# Mutating a minibinder against a Bbp16 family capsid cement protein

The target is a Bbp16 family capsid cement protein from Pectinatus frisingensis.

Target sequence: MIYDNELMFSDNQSLVEAVGTYDSTNVIDSGADGDTYSDPMFLFIKMGTAAVGTGASIAVNLLTDDDAAFGSATTIPILAATGVANLTQNAELTKMRLPLGMKQYKKLQYVISGAALTAGTITSALVPEVPTNY

The binder is a helical miniprotein of 80 residues.

Starting sequence: SKREKALKAEGERYQELMQKYYEKHGFDELDEELQKAADKYNDISAKLWANIDDMSDEEYEKLEKKLAEATEEMKKALAQ

Predicted structure:
Amino acid sequence: MIYDNELMFSDNQSLVEAVGTYDSTNVIDSGADGDTYSDPMFLFIKMGTAAVGTGASIAVNLLTDDDAAFGSATTIPILAATGVANLTQNAELTKMRLPLGMKQYKKLQYVISGAALTAGTITSALVPEVPTNY
Amino acid sequence: SKREKALKAEGERYQELMQKYYEKHGFDELDEELQKAADKYNDISAKLWANIDDMSDEEYEKLEKKLAEATEEMKKALAQ
Repeated sequence: MIYDNELMFSDNQSLVEAVGTYDSTNVIDSGADGDTYSDPMFLFIKMGTAAVGTGASIAVNLLTDDDAAFGSATTIPILAATGVANLTQNAELTKMRLPLGMKQYKKLQYVISGAALTAGTITSALVPEVPTNY
Repeated sequence: SKREKALKAEGERYQELMQKYYEKHGFDELDEELQKAADKYNDISAKLWANIDDMSDEEYEKLEKKLAEATEEMKKALAQ
């Protein structure tokens, strides 16, 4: 998968954290509210290294706001809590069409439940509908 | 394990329902019933994963039934 850096939420972001909620490294700024991309876009989320933590799970939400501070953000559930047995190396977690009605600023939140993670990285991005690499 | 495979299958179904919902309704107004069903699903899923090897078959089946109920609530929100 070839990624555009301006469309990445996380590029092998470490999830070695306690139970809690953690923002994606990047906020994506599309420049305006609504559908501003020339191609249909998908939210793509995958593991890099496998998650480790007995009893741990990860959920993912998409947040959008017309204010970069996310003071009135809309929270969109994307991936429900998924246990470490399914968070294997390079596992594709979701590829979902970007919801309509998005605001200018977007970020993800990774919710770690059950136990702390002691390993695991995540990559997430907006990607075009048609794969550009084999 | 059998439990891990079953939860993976439920999670894939959850993703399909959420994708269909967003394709049909967009994002402009989050349906309160969808949010409640998604929250219920997520809470139950986290409990199942946290205790997947340590819970009795009876408790697992009870929670799995509640997980299926949350999925049906999501399907109802999709049908609106």

The site centres on the target's strand from Thr74 to Leu79, the following loop from Ala80 to Gly83, and the helical Ala85 and Asn86. The stretch from Thr94 to Met102 also contributes. Every structure and outcome described here comes from computational prediction, and none is measured.

In the starting design, the binder's first helix lays Gln15, Met18 and Tyr22 along the central strand, while Phe27, in the following loop, nestles among target residues including Ile76, Pro99 and Met102. From the second helix, Asn42 and Ser45 hydrogen-bond to the backbone of target Ala81, and Trp49 covers target Thr82, Gly83 and Asn86. All mutations are in the binder, and each candidate is built from and compared with the best design so far.

## Candidate 1: Lys47Glu

Lys47Glu leaves computed binding about the same. Neither side chain at this second-helix position keeps contact with the target, which probably explains why reversing the charge matters so little. Lys47 stays.

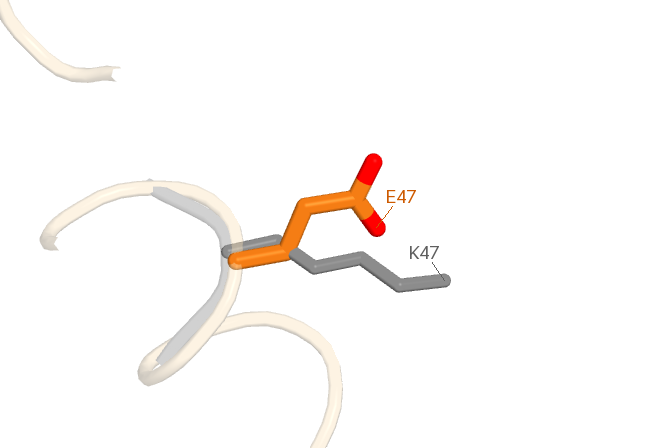
Lys47Glu, with the old side chain gray and the new one orange; target residues, blue in close-ups, are too distant to appear here. Throughout, dashed lines are the polar contacts of just the one model drawn; the discussion ignores those that don't recur across predictions.

## Candidate 2: Leu30Tyr

With Leu30Tyr, computed binding goes down. The loop leucine only grazes target Thr75, whereas tyrosine rests against Thr74. Farther away, binder Trp49 trades target Asn86 for Ser57, so the larger ring may shift how the binder sits. The mutation is dropped.

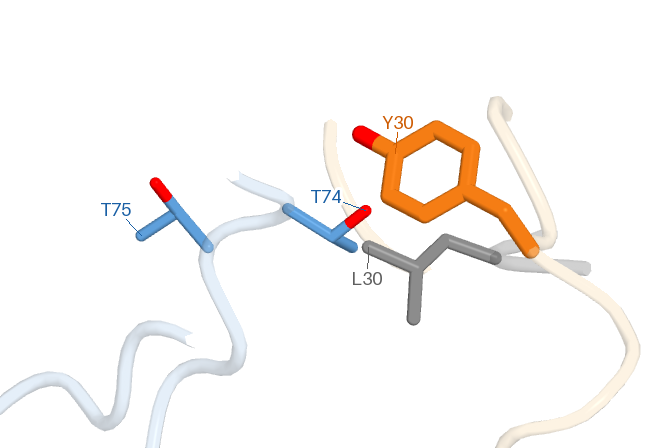
Leu30Tyr beside target Thr74 and Thr75.

## Candidate 3: Glu4Trp

Computed binding falls with Glu4Trp. Near the start of the first helix, glutamate touches target Ala85, and tryptophan reaches Asn86 as well. Other contacts appear, but binder Gln15 exchanges its hydrogen bond to target Thr94 for one to the Ala80 backbone. The bulky ring may nudge the helix out of its preferred position, and Glu4 is retained.

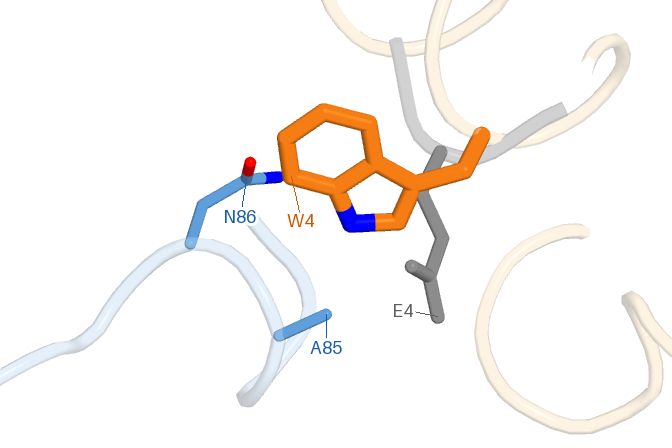
Glu4Trp next to target Ala85 and Asn86.

## Candidate 4: Gln15Gly and Trp49Pro

Together, Gln15Gly and Trp49Pro send computed binding sharply down, and the binder can no longer be placed reliably. Glycine cannot reproduce the hydrogen bonds from Gln15 to target Thr94 and the Ile78 backbone, and proline lacks the broad ring that covers the target loop. Both also tend to destabilize helices, so either could be responsible. Neither is kept.

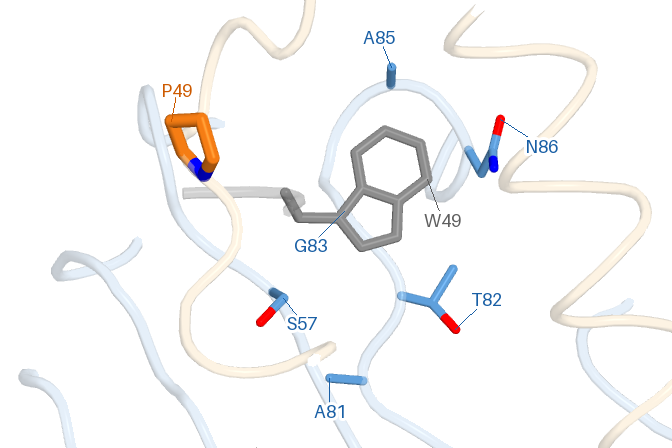
Trp49Pro, with the variant laid onto the earlier design's pose, near target Thr82, Gly83 and Asn86.

## Candidate 5: Asn42Lys and Ser45Asp

The pair Asn42Lys and Ser45Asp lowers computed binding greatly and is discarded. Both original residues hydrogen-bond to the backbone of target Ala81. The new complex is too uncertain to interpret, but charged groups are plausibly costly to bury against this uncharged loop.

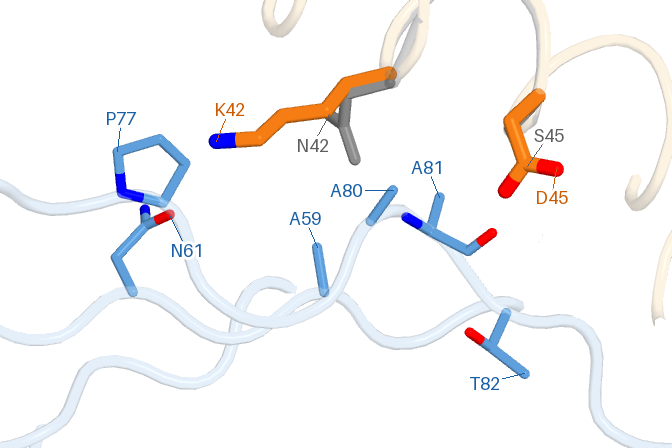
Asn42Lys and Ser45Asp, superimposed on the earlier design's pose, by target Ala80, Ala81 and Thr82.

## Candidate 6: Asn42Gln and Ala46Gly

Computed binding drops steeply with Asn42Gln and Ala46Gly, and no dependable arrangement emerges. Glutamine keeps the amide but may carry it too far out to bond with target Ala81. Binder Ala46 only brushes target Ser57, Ala81 and Ser113, though glycine could loosen the second helix. The effects cannot be separated, and both mutations are set aside.

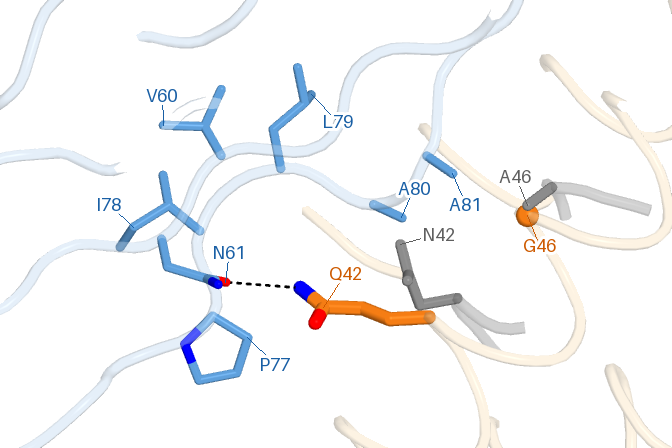
Asn42Gln and Ala46Gly with the target stretch from Pro77 to Ala81.

## Candidate 7: Asp28Leu

Asp28Leu makes no appreciable difference to computed binding. The loop aspartate hardly reaches target Gly101, while leucine lies against Thr74, Gly101 and Lys103. The added contact brings no predicted benefit, for reasons that are unclear, so Asp28 remains.

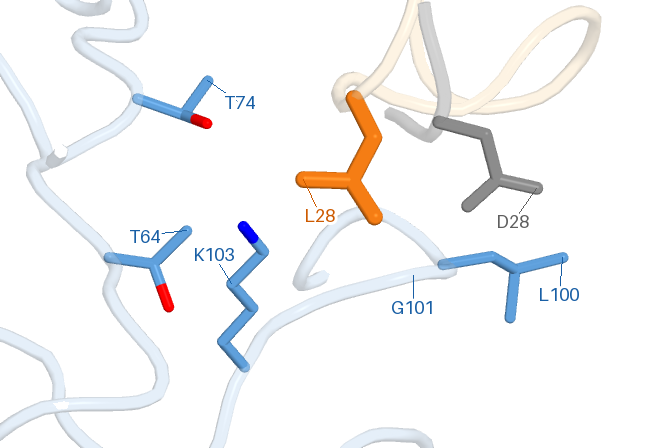
Asp28Leu near target Thr74, Gly101 and Lys103.

## Candidate 8: Asn42Met

On its own, Asn42Met takes computed binding far down, leaving the binder's placement uncertain. Methionine's side chain cannot replace the hydrogen bond to the backbone of target Ala81, and its length may crowd the loop. A change here is thus enough to disrupt the modelled interface, and Asn42 stays.

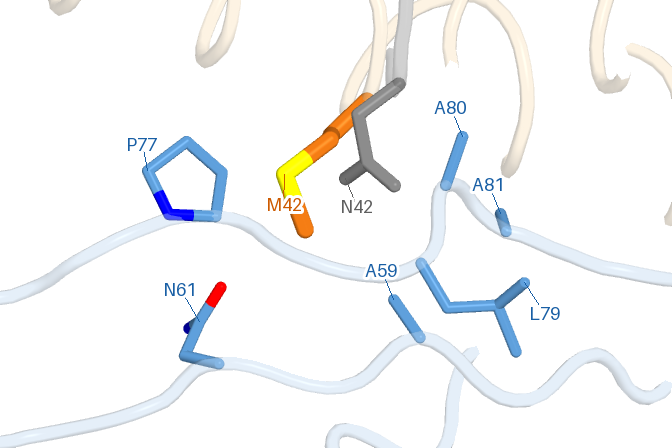
Asn42Met facing target Ala59, Pro77, Ala80 and Ala81.

## Candidate 9: Asp28Asn

Computed binding holds steady with Asp28Asn, which is not adopted. Asparagine skims target Gly101, as aspartate does, and also Thr74. Charged, neutral polar and hydrophobic residues all fare alike here, suggesting a tolerant position at the edge of the interface.

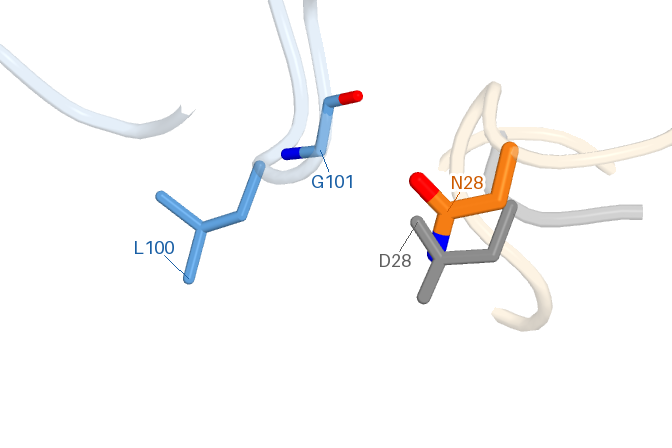
Asp28Asn beside target Leu100 and Gly101.

## Candidate 10: Ala38Met

With Ala38Met, computed binding goes up. Both residues meet target Pro77 from the second helix, but methionine offers more nonpolar surface to the proline ring. Binder Met18 moves from Pro77 to target Ile78 and Met96, and binder Gln19 gains a hydrogen bond to target Thr94. The longer side chain probably fills spare room and lets its neighbours settle. This becomes the best design so far.

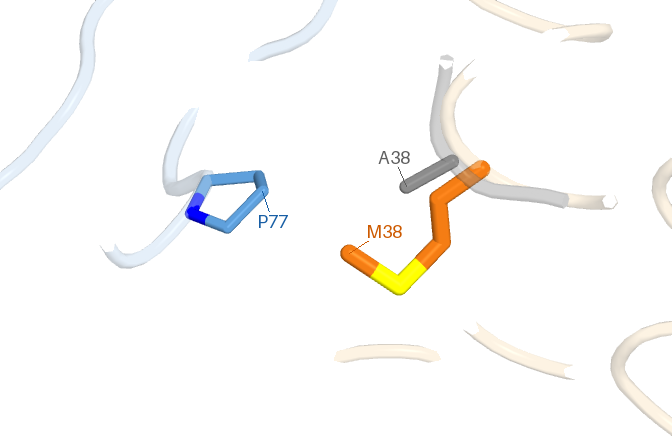
Ala38Met against target Pro77.

## Candidate 11: Asn42Ser

Asn42Ser, made in the Met38 design, brings a large fall in computed binding. Here asparagine touches target Ala80 as well as bonding to the Ala81 backbone, while serine makes only glancing contact with Ala81. Serine is polar but apparently too short to make that bond, and it is rejected.

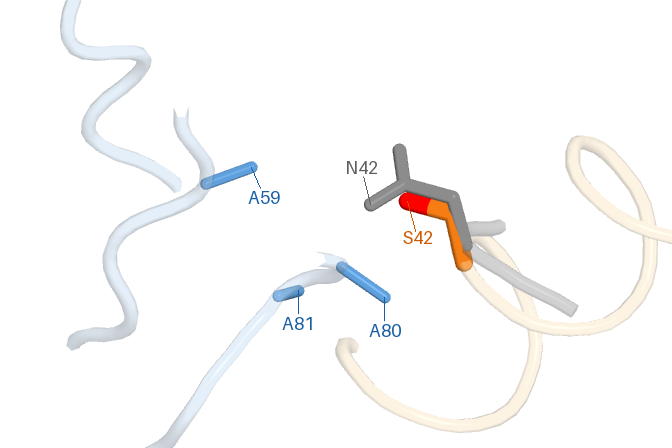
Asn42Ser with target Ala59, Ala80 and Ala81.

## Candidate 12: Phe27Leu and Asn42Pro

Combining Phe27Leu with Asn42Pro drives computed binding far down. Leucine keeps much of the phenylalanine's surroundings and makes a backbone hydrogen bond with target Leu100, but loses Thr64 and Thr74. Proline has no lasting target contact and may distort the helix, and binder Tyr22 loses its bond to the target Pro77 backbone. Losing Asn42 could explain the fall, so leucine's own effect is unknown. Neither is carried forward.

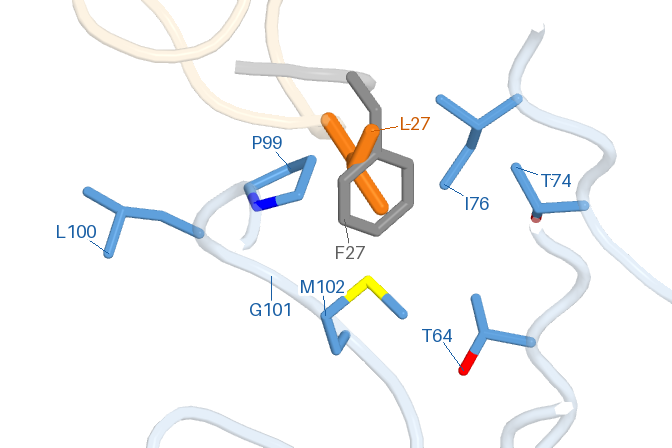
Phe27Leu among target Thr64, Thr74, Ile76 and Pro99 to Met102.

## Candidate 13: Glu4Phe and Lys8Arg

Computed binding declines with Glu4Phe and Lys8Arg. Phenylalanine extends the contact with target Ala85 to Asn86, and arginine hydrogen-bonds to Asn86 where lysine simply leans on it. Meanwhile, binder Gln19 loses its bond to target Thr94, and binder Asn42 loses touch with target Ala80. The resemblance to Glu4Trp suggests that aromatic bulk suits position 4 poorly, although arginine may contribute. Both are dropped.

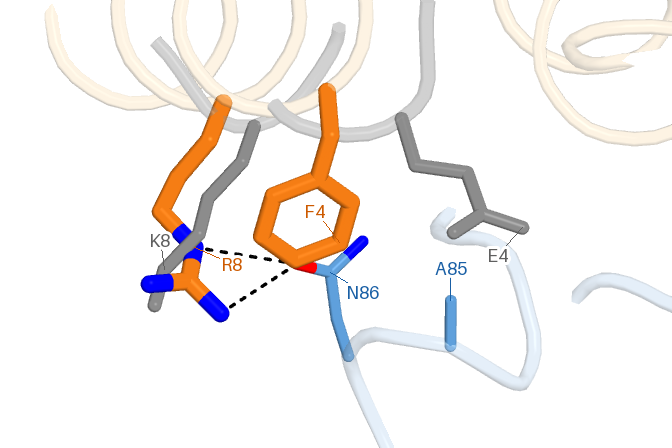
Glu4Phe and Lys8Arg beside target Ala85 and Asn86.

## Candidate 14: Ala46Gln and Trp49Leu

Ala46Gln with Trp49Leu cuts computed binding severely and yields no trustworthy complex. Leucine is unlikely to span target Ser57, Thr82, Gly83 and Asn86 as tryptophan does in the best design so far, and glutamine may not fit where alanine already borders the target. Either could cause the loss, and neither is kept.

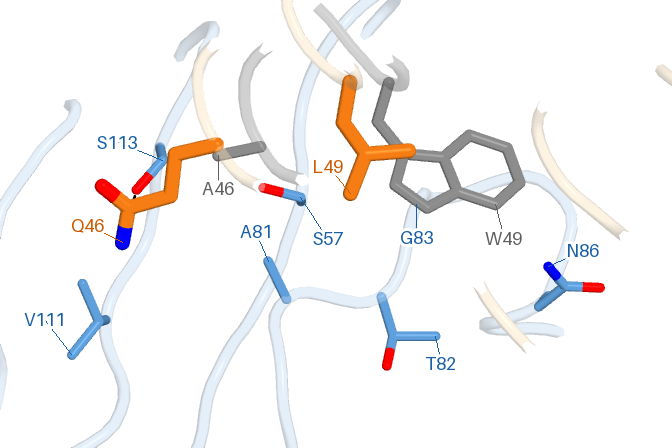
Trp49Leu and Ala46Gln near target Ser57, Ala81 to Gly83, Asn86 and Ser113.

## Candidate 15: Gln19Glu

After Gln19Glu, computed binding is essentially unchanged. This first-helix residue still lies against target Met96 but gives up its hydrogen bond to Thr94, so that bond appears dispensable. Binder Gln15 and Asn42 also lose contact with target Leu79 and Ala80, respectively. The best design so far stands.

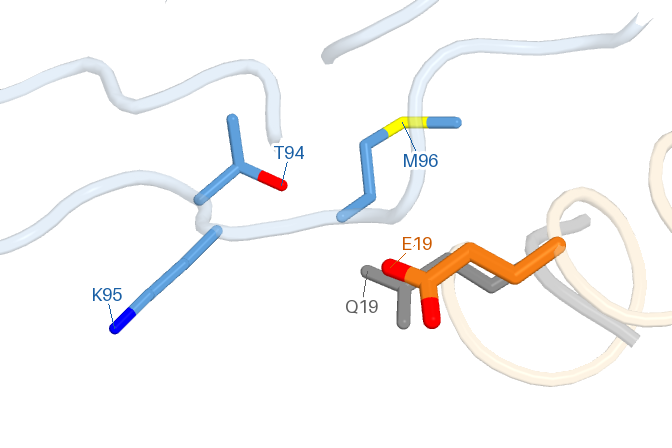
Gln19Glu alongside target Thr94, Lys95 and Met96.

## Candidate 16: Asn42Ile

Computed binding plunges with Asn42Ile, and the binder finds no well-defined position. Isoleucine is close to asparagine in size, but its branched, nonpolar side chain cannot hydrogen-bond to target Ala81. This again points to a need for both polarity and reach, and Asn42 is retained.

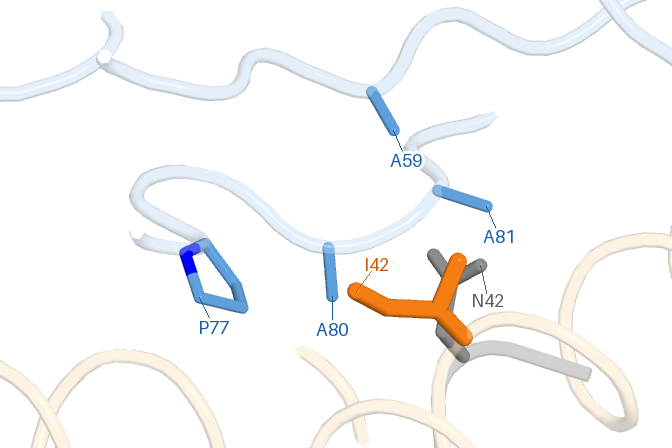
Asn42Ile by target Ala59, Pro77, Ala80 and Ala81.

## Candidate 17: Glu4Val and Gln19Glu

Glu4Val together with Gln19Glu raises computed binding, and both are kept. Valine preserves the contact with target Ala85 without spreading onto Asn86 as the aromatic residues do. Binder Glu19 again holds target Met96 without bonding to Thr94, and binder Asn42 loses its contact with target Ala80. Since Gln19Glu alone is neutral, valine is the likelier source of the gain, though the two may cooperate. A compact nonpolar side chain plausibly suits the methyl group of Ala85 better than a charge or a large ring does.

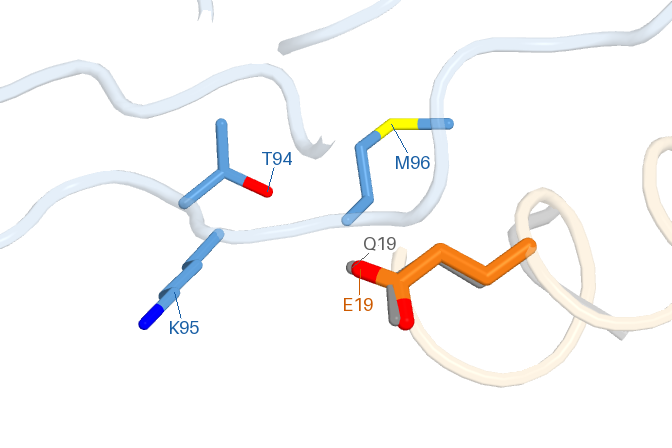
Gln19Glu in the double mutant, with target Thr94, Lys95 and Met96.

## The final design and what the target favors

The best design overall carries Glu4Val, Gln19Glu and Ala38Met. Its computed binding is higher than the starting design's, and its interface is predicted with confidence.

Final sequence: SKRVKALKAEGERYQELMEKYYEKHGFDELDEELQKAMDKYNDISAKLWANIDDMSDEEYEKLEKKLAEATEEMKKALAQ

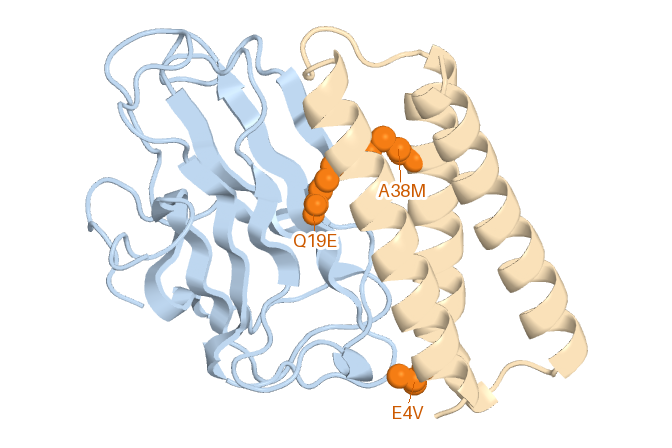
The final complex, with the target pale blue, the binder pale orange, and the Glu4Val, Gln19Glu and Ala38Met side chains as orange spheres.

The predictions favor a binder that hydrogen-bonds to the target's exposed backbone and surrounds those bonds with fitted nonpolar contacts. The clearest preference is for binder Asn42 at target Ala81: serine, methionine and isoleucine each cause a large predicted loss alone. Binder Gln15, Tyr22 and Ser45 also bond to backbone, while the rings of Phe27 and Trp49 cover opposite ends of the site. These appear worth preserving, although none is mutated in isolation.

The modelled gains favor methionine at binder position 38, against target Pro77, and probably a small hydrophobic residue at position 4, against target Ala85. Binder positions 19, 28 and 47 tolerate the substitutions tried. The predictions argue against replacing Asn42, against large aromatics at positions 4 and 30 and, less directly, against glycine or proline in the contacting helices.